Designing a minibinder against an actinomycete ABM domain protein

A tyrosine on a strand of the target, offering both an aromatic ring and a hydroxyl group, was the most distinctive residue of this binding site. Beside it lay leucines and a helical surface of alanines, threonines and charged residues. The target was an ABM domain-containing protein from Actinomycetes, possibly one domain of a larger chain, and the binder was a 71-residue minibinder. All structures and outcomes here were computed with a structural model, so they are plausible predictions that no experiment has checked.

Target sequence: MSTLVTAELFAQPGRGDDVAQLLLDILGESLKHEGCEDIRILRDQNDPDHVTGLTQWTEAHHYTDYLAWRTERGFTATFEAMLTRPLVLHYYDELYHGQGVAARNEQA

Starting binder sequence: MSFEERAKTISDPEARAAARRLIRRAARKIPDEAERDRSLRMYFLVIEEFVKHGGSRAALQRFVRELDRLD

This is the structural model for those sequences.
């Protein structure tokens, strides 16, 4: 059963692009980490300084191990310097995942 | 809440000991107060997530060991 983890990053005013770019720069390594199944980087349409990593993992411990790995190397402290508050983590069980008609029509 | 007080809220004894060790390490290795505070916030987040979401004891011990080895 996959676990989804959202990591919400609340950048200091005007720093949303810096935070987003930092996430984008590291995606290659993140996608190779044990248990990583999918990553989406999201920007709140109503707040350009609110950036969210929406990530999917085989098990929750894969994300906690990943976060520890990033923290050991000082990466997460770099994010903290750009944020107005500590990053916010939520872990979700995926109850359903489906493909909508619009996604199928895009291929046609 | 101070980080010493926050450590007391960690129910798992091994994780609590790890948190206290990291407070002492940060005091030795990170002289800048703001940088130390940010690092400790992330260390505590990692440890607390291990406790909440079933992180392995081996991964927790590795995390602490790797931080202790960094200069």
């Amino acid at each position: 059963m996959s676990t989804l983890v959202t990591a919400e990053l609340f950048a200091q005013p005007g720093r949303g692009d810096d935070v987003a770019q930092l996430l984008l720069d590291i995606l290659g390594e993140s996608l190779k980490h044990e248990g990583c199944e999918d990553i989406r980087i999201l920007r709140d349409q109503n707040d350009p300084d609110h950036v969210t990593g929406l990530t999917q993992w085989t098990e929750a411990h894969h994300y906690t191990d990943y976060l520890a790995w990033r923290t050991e190397r000082g990466f997460t402290a770099t994010f903290e310097a750009m944020l107005t508050r500590p990053l916010v983590l939520h872990y979700y069980d995926e109850l359903y995942h489906g493909q909508g008609v619009a996604a199928r029509n895009e291929q046609a | 809440m101070s980080f010493e007080e926050r450590a007391k809220t960690i129910s798992d004894p091994e994780a609590r000991a790890a948190a206290r060790r990291l407070i002492r390490r940060a005091a030795r290795k990170i002289p800048d107060e703001a940088e130390r505070d940010r690092s400790l916030r992330m260390y505590f987040l990692v440890i607390e997530e291990f406790v909440k979401h079933g992180g392995s004891r081996a991964a927790l011990q590795r995390f602490v060991r790797e931080l202790d080895r960094l200069d």

The starting binder met the target with its third and fourth helices. The third ran from Arg38, near target Glu80 and Ala81, through the nonpolar Met42, Leu45 and Val46, to Glu49 and His53 at target Tyr91. The fourth brought Phe63, Glu66 and Leu67 against target Glu72. Each candidate was made from the best design so far and compared with it. Substitutions always refer to the binder.

The first candidate combined Gly55Phe and Phe63Tyr, and it underperformed in silico. Gly55, in a loop, had only grazed target His61 and Thr64, while Phe63 had rested on target Ala68, Thr71 and Glu72. The model could not place the variant reliably, so its new contacts were unknown. A bulky ring may have strained the loop, or the added hydroxyl may have suited the small alanine and threonine surface poorly. Neither substitution was kept.

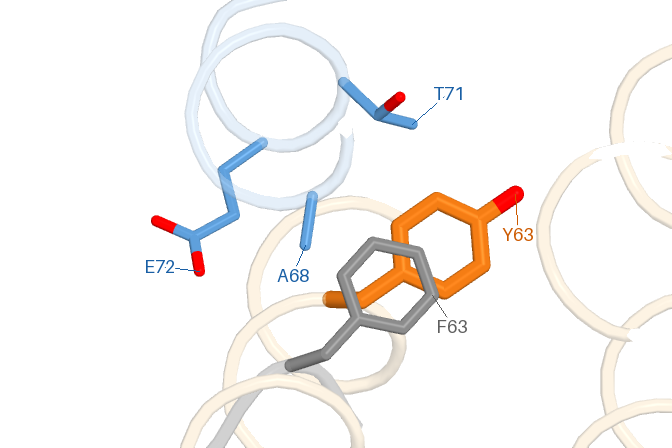
Phe63Tyr beside target Ala68, Thr71 and Glu72, with the old side chain in gray, the new one in orange and target residues in blue, as in all the close-ups. The close-ups each come from a single predicted structure, whose polar contacts are dashed; the description keeps to bonds found in a majority of the models.

With Tyr43Phe and Glu49Asp, predicted binding was reduced. Tyr43 had lain against target Thr71, and Glu49 had touched target Leu89 while hydrogen bonding to Tyr91. Both changes were conservative, removing a hydroxyl from one side chain and shortening the other, yet no dependable binding mode emerged. Aspartate may have held its charge at an awkward distance from Tyr91, but the two effects could not be separated.

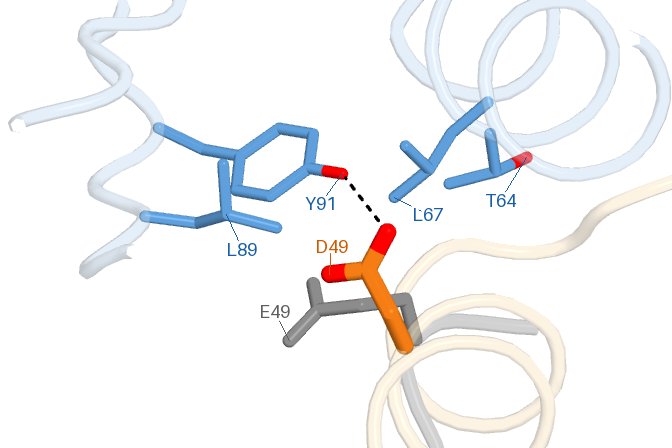
Glu49Asp with target Thr64, Leu67, Leu89 and Tyr91.

The pairing of Arg38Gln with Tyr43Gln was inferior by the score. Arg38 had leaned on target Glu80 and Ala81, and the Tyr43 ring on target Thr71. The variant's position on the target was uncertain. Glutamine offered neither a positive charge near the glutamate nor a broad face for the threonine, and either loss could have mattered.

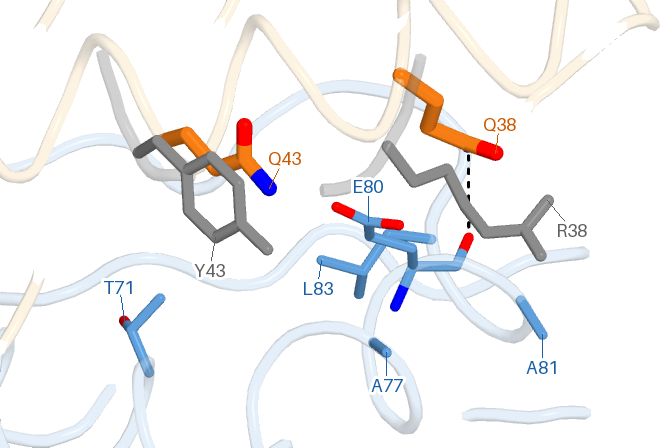
Arg38Gln and Tyr43Gln with target Thr71, Ala77, Glu80, Ala81 and Leu83.

Leu70Glu left predicted binding essentially unchanged. Leu70, in the loop at the binder's C-terminal end, had only brushed target Glu72, and the glutamate made no lasting contact with the target. Apparently the leucine had contributed little, and the new charge stayed too far away to matter. The starting sequence remained the best design so far.

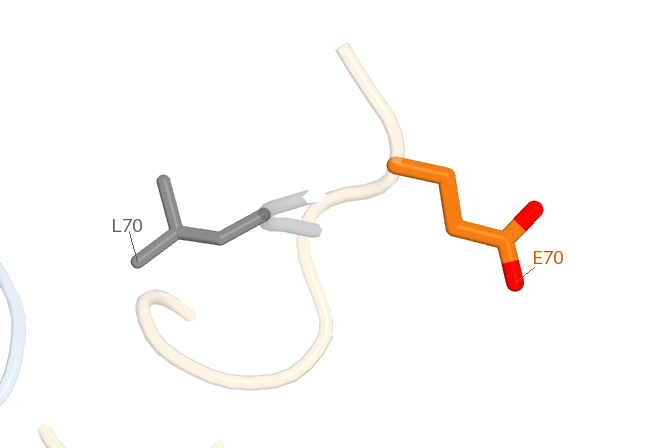
Leu70Glu, with the old binder laid onto the new pose and no target residue near enough to draw.

When Glu66Met and Leu67Phe were made together, the modelled interaction got much weaker. Both original residues had touched target Glu72, with Glu66 bringing a like charge close to it. Removing that charge might have been expected to help, but the variant found no convincing placement. One possibility was that phenylalanine was too large for the space by Glu72, although the methionine could not be ruled out.

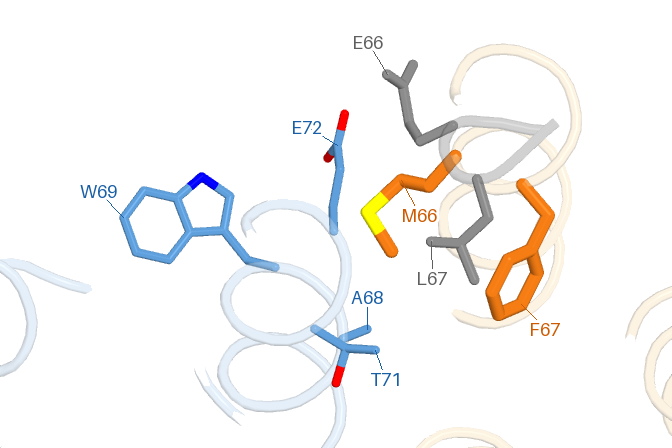
Glu66Met and Leu67Phe with target Ala68, Trp69, Thr71 and Glu72.

Met42Gln, made alone, underperformed in silico. Met42 had reached across target Thr76, Glu80 and Leu87, and without it the model no longer settled on a trustworthy complex. Glutamine is similar in length but ends in a polar amide, which is costly to bury without hydrogen-bond partners. The result suggested that this spot called for a nonpolar side chain.

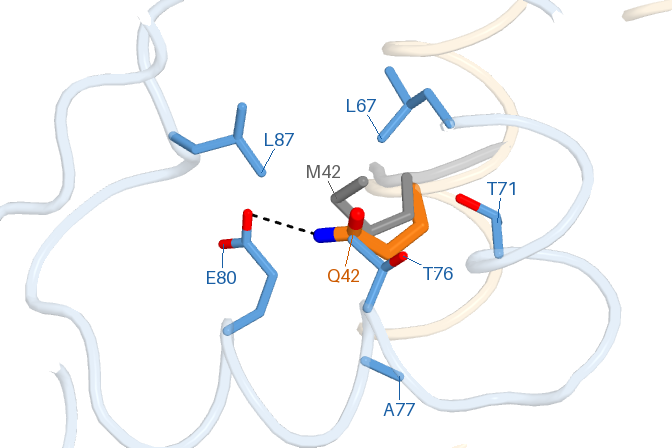
Met42Gln with target Leu67, Thr71, Thr76, Ala77, Glu80 and Leu87.

The candidate carrying Ala59Lys and Leu70Arg outperformed the starting design in silico. Ala59, on the fourth helix, had scarcely reached target Asp65, whereas lysine lay against it, formed a salt bridge with it and hydrogen bonded to target His61. At position 70, arginine replaced a glancing contact with a hydrogen bond to the backbone of target Glu72 and also rested against Arg73. Long, positive side chains seemed to suit this largely acidic rim, though the share due to each was unknown. Both were carried forward.

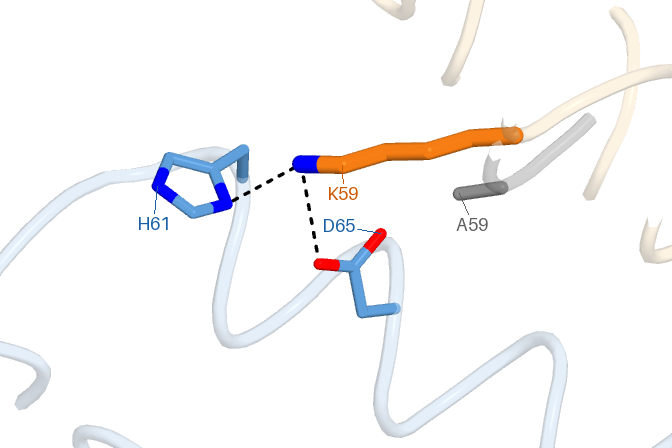
Ala59Lys with target His61 and Asp65.

Glu49Asn improved predicted binding and was kept. Glutamate had touched target Leu89 and Tyr91 and hydrogen bonded to the tyrosine, while asparagine simply lay against Tyr91. Since contacts were lost, they did not explain the gain. A neutral amide may have been easier to bury beside a leucine and an aromatic ring than a carboxylate, an idea also compatible with the earlier aspartate candidate.

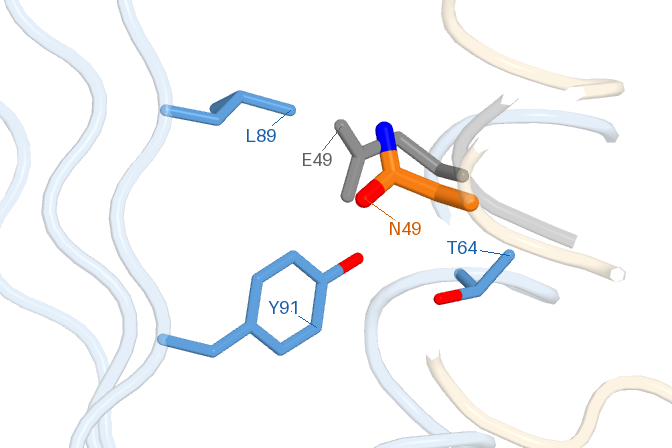
Glu49Asn with target Thr64, Leu89 and Tyr91.

Arg38Met together with Glu66Ile proved inferior by the score to the best design so far. Met38 stayed against target Glu80 but exchanged Ala81 for Arg85 and Pro86. Ile66 still touched target Glu72, now without the like charge. Elsewhere, binder Arg41 lost a salt bridge to target Glu80. Weaker charge pairing around Glu80 was a possible cause, but neither substitution could be singled out, and both were dropped.

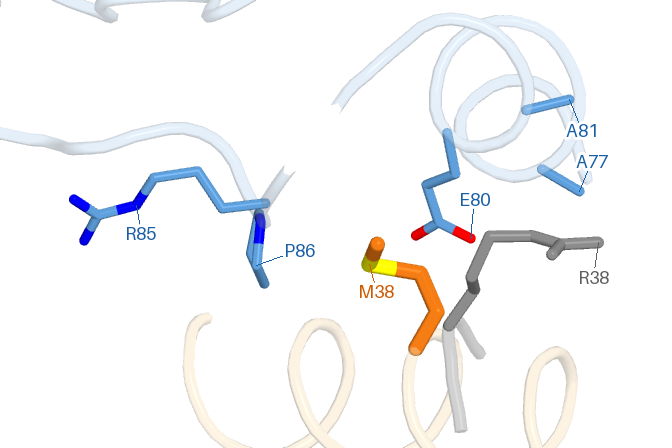
Arg38Met with target Ala77, Glu80, Ala81, Arg85 and Pro86.

With Phe50Ile and His53Tyr, the modelled interaction got stronger. Phe50 had covered target Thr64 and Ala68, while the smaller isoleucine only skimmed Thr64. Tyr53 lay against target Tyr91, as the histidine had, and binder Asn49 gained a hydrogen bond to that same tyrosine. A larger ring at 53 and less bulk at 50 may together have let this end of the helix seat better. The pair entered the best design so far.

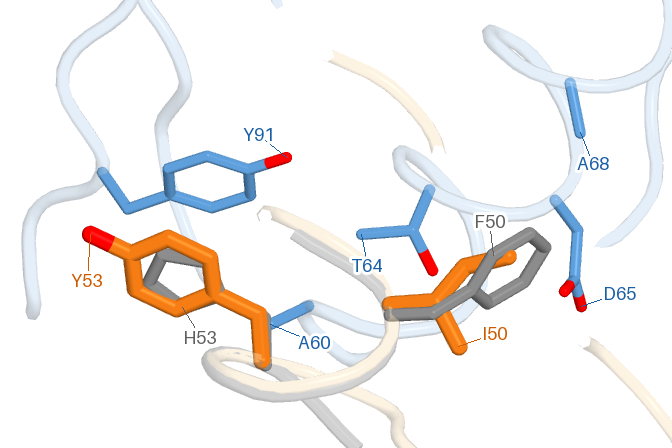
Phe50Ile and His53Tyr with target Ala60, Thr64, Asp65, Ala68 and Tyr91.

Predicted binding was reduced by Leu45Ile combined with Asn49Glu. Leu45 had nestled against target Leu67 and Leu89, but isoleucine, which branches closer to the backbone, made only faint contact with those residues and Leu87. Glu49 kept the hydrogen bond to target Tyr91 and regained contact with Leu89. Because this reversed an earlier favorable substitution, the returning charge may have been as responsible as the looser fit at 45. Leu45 and Asn49 stayed.

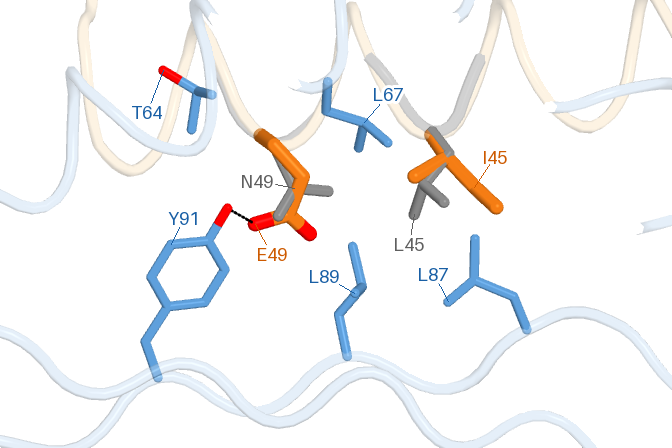
Leu45Ile and Asn49Glu with target Thr64, Leu67, Leu87, Leu89 and Tyr91.

Tyr53Gln underperformed by a wide margin in silico. The tyrosine ring had rested on target Tyr91, and the glutamine variant could not be positioned with any certainty. Histidine and tyrosine had both supported that contact, so a flat aromatic side chain was probably what this position needed, and a flexible amide was a poor replacement.

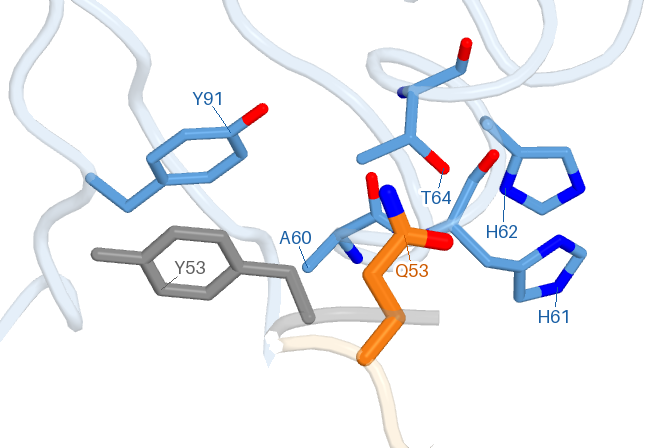
Tyr53Gln, with the variant laid onto the earlier design's pose, beside target Ala60, His61, His62, Thr64 and Tyr91.

Glu66Gln made no real difference to predicted binding. Glutamine lay against target Glu72 as the glutamate had, but without its negative charge. The apparent repulsion therefore seemed to cost little, perhaps because water could reach both carboxylates. Glu66 was retained.

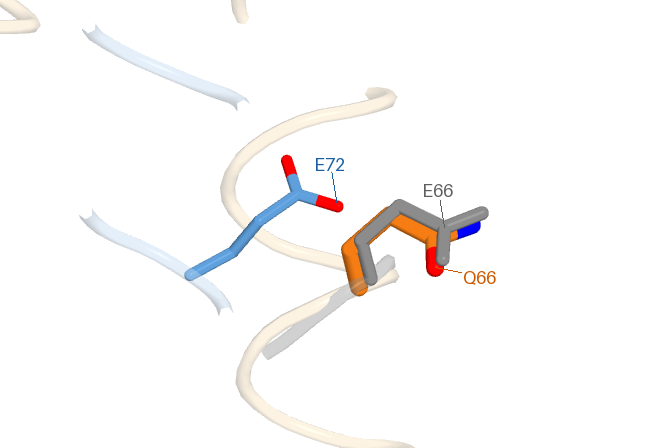
Glu66Gln with target Glu72.

The Leu67Val candidate was superior by the score, and the valine was adopted. Like the leucine, it touched target Glu72. The contact changes were elsewhere: binder Leu45 gained contact with target Leu87, and binder Arg41 lost its salt bridge to Glu80. A smaller side chain may have let the binder settle toward the target's leucines, which would also fit the poor result of the pair containing Leu67Phe. The gain showed, too, that the Arg41 salt bridge was dispensable in this model.

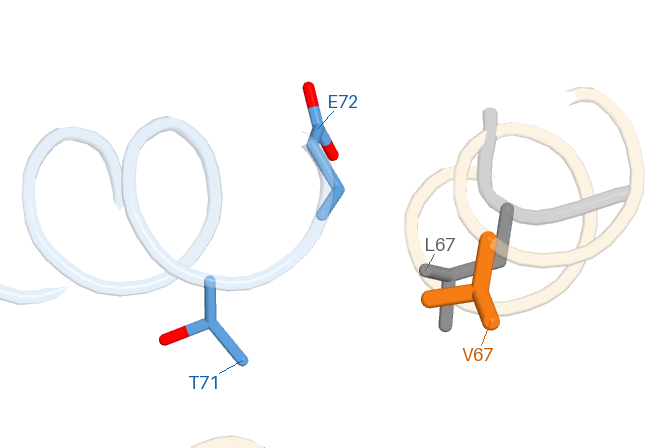
Leu67Val with target Thr71 and Glu72.

After Leu45Ala, the modelled interaction got far weaker. Leu45 had sat among target Leu67, Leu87 and Leu89, and the alanine variant had no reliable placement. A methyl group presumably could not fill this hydrophobic patch. As a single substitution, it gave direct evidence that the prediction depended heavily on Leu45.

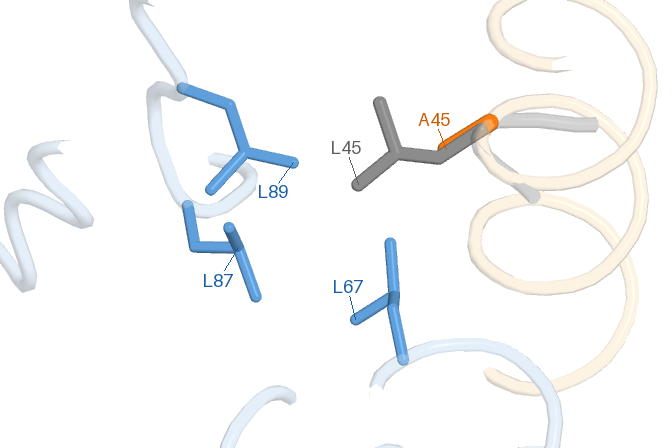
Leu45Ala, with the variant laid onto the earlier design's pose, beside target Leu67, Leu87 and Leu89.

Tyr43Asp with Leu45Gly greatly reduced predicted binding. These substitutions removed the ring that had lain on target Thr71 and the side chain that had filled the leucine patch, and no credible complex was obtained. Glycine also tends to destabilize helices. Since trimming Leu45 alone had been so damaging, the result said little about Asp43.

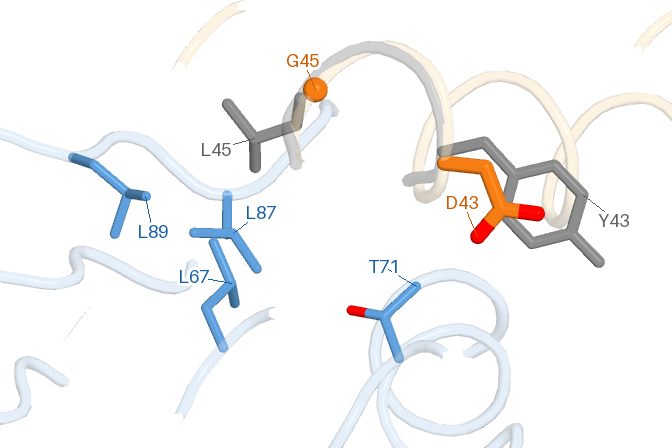
Tyr43Asp and Leu45Gly, with the variant laid onto the earlier design's pose, beside target Leu67, Thr71, Leu87 and Leu89.

The best design overall carried Glu49Asn, Phe50Ile, His53Tyr, Ala59Lys, Leu67Val and Leu70Arg. It was far superior to the starting design by the score, and its interface was predicted with confidence. In this complex, Tyr53 also touched target Ala60, and its backbone hydrogen bonded to that of target His61. Lys59 kept its salt bridge to target Asp65, while Arg70 retained only its contact with target Arg73.

Final binder sequence: MSFEERAKTISDPEARAAARRLIRRAARKIPDEAERDRSLRMYFLVIENIVKYGGSRAKLQRFVREVDRRD

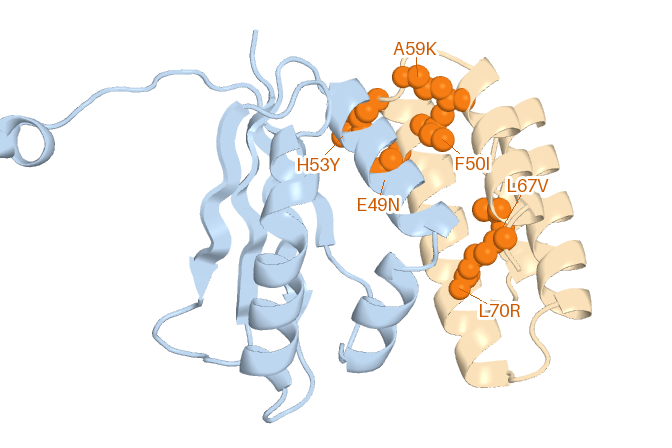
The whole final complex, with the target in pale blue, the binder in pale orange and side chains that differ from the start as orange spheres.

For this target, the predictions favored a nonpolar center, with binder Leu45 on target Leu67, Leu87 and Leu89, and Met42 beside it. Binder Val46, Tyr43 and Phe63 covered the helical surface around target Thr71, although the first was never varied and the others changed only in pairs. At target Tyr91, the predictions favored an aromatic ring at binder position 53 and a short, neutral amide at 49, with isoleucine accepted at 50. At the rim, they favored the combination of lysine at 59 and arginine at 70, along with a compact valine at 67. Arginine at 38 was worth keeping, on evidence from pairs only, while position 66 took glutamate or glutamine about equally well. The changes to avoid, by these predictions, were shrinking Leu45, putting a polar amide at 42, removing the ring at 53, returning an acid to 49 and, less certainly, adding bulk at 67.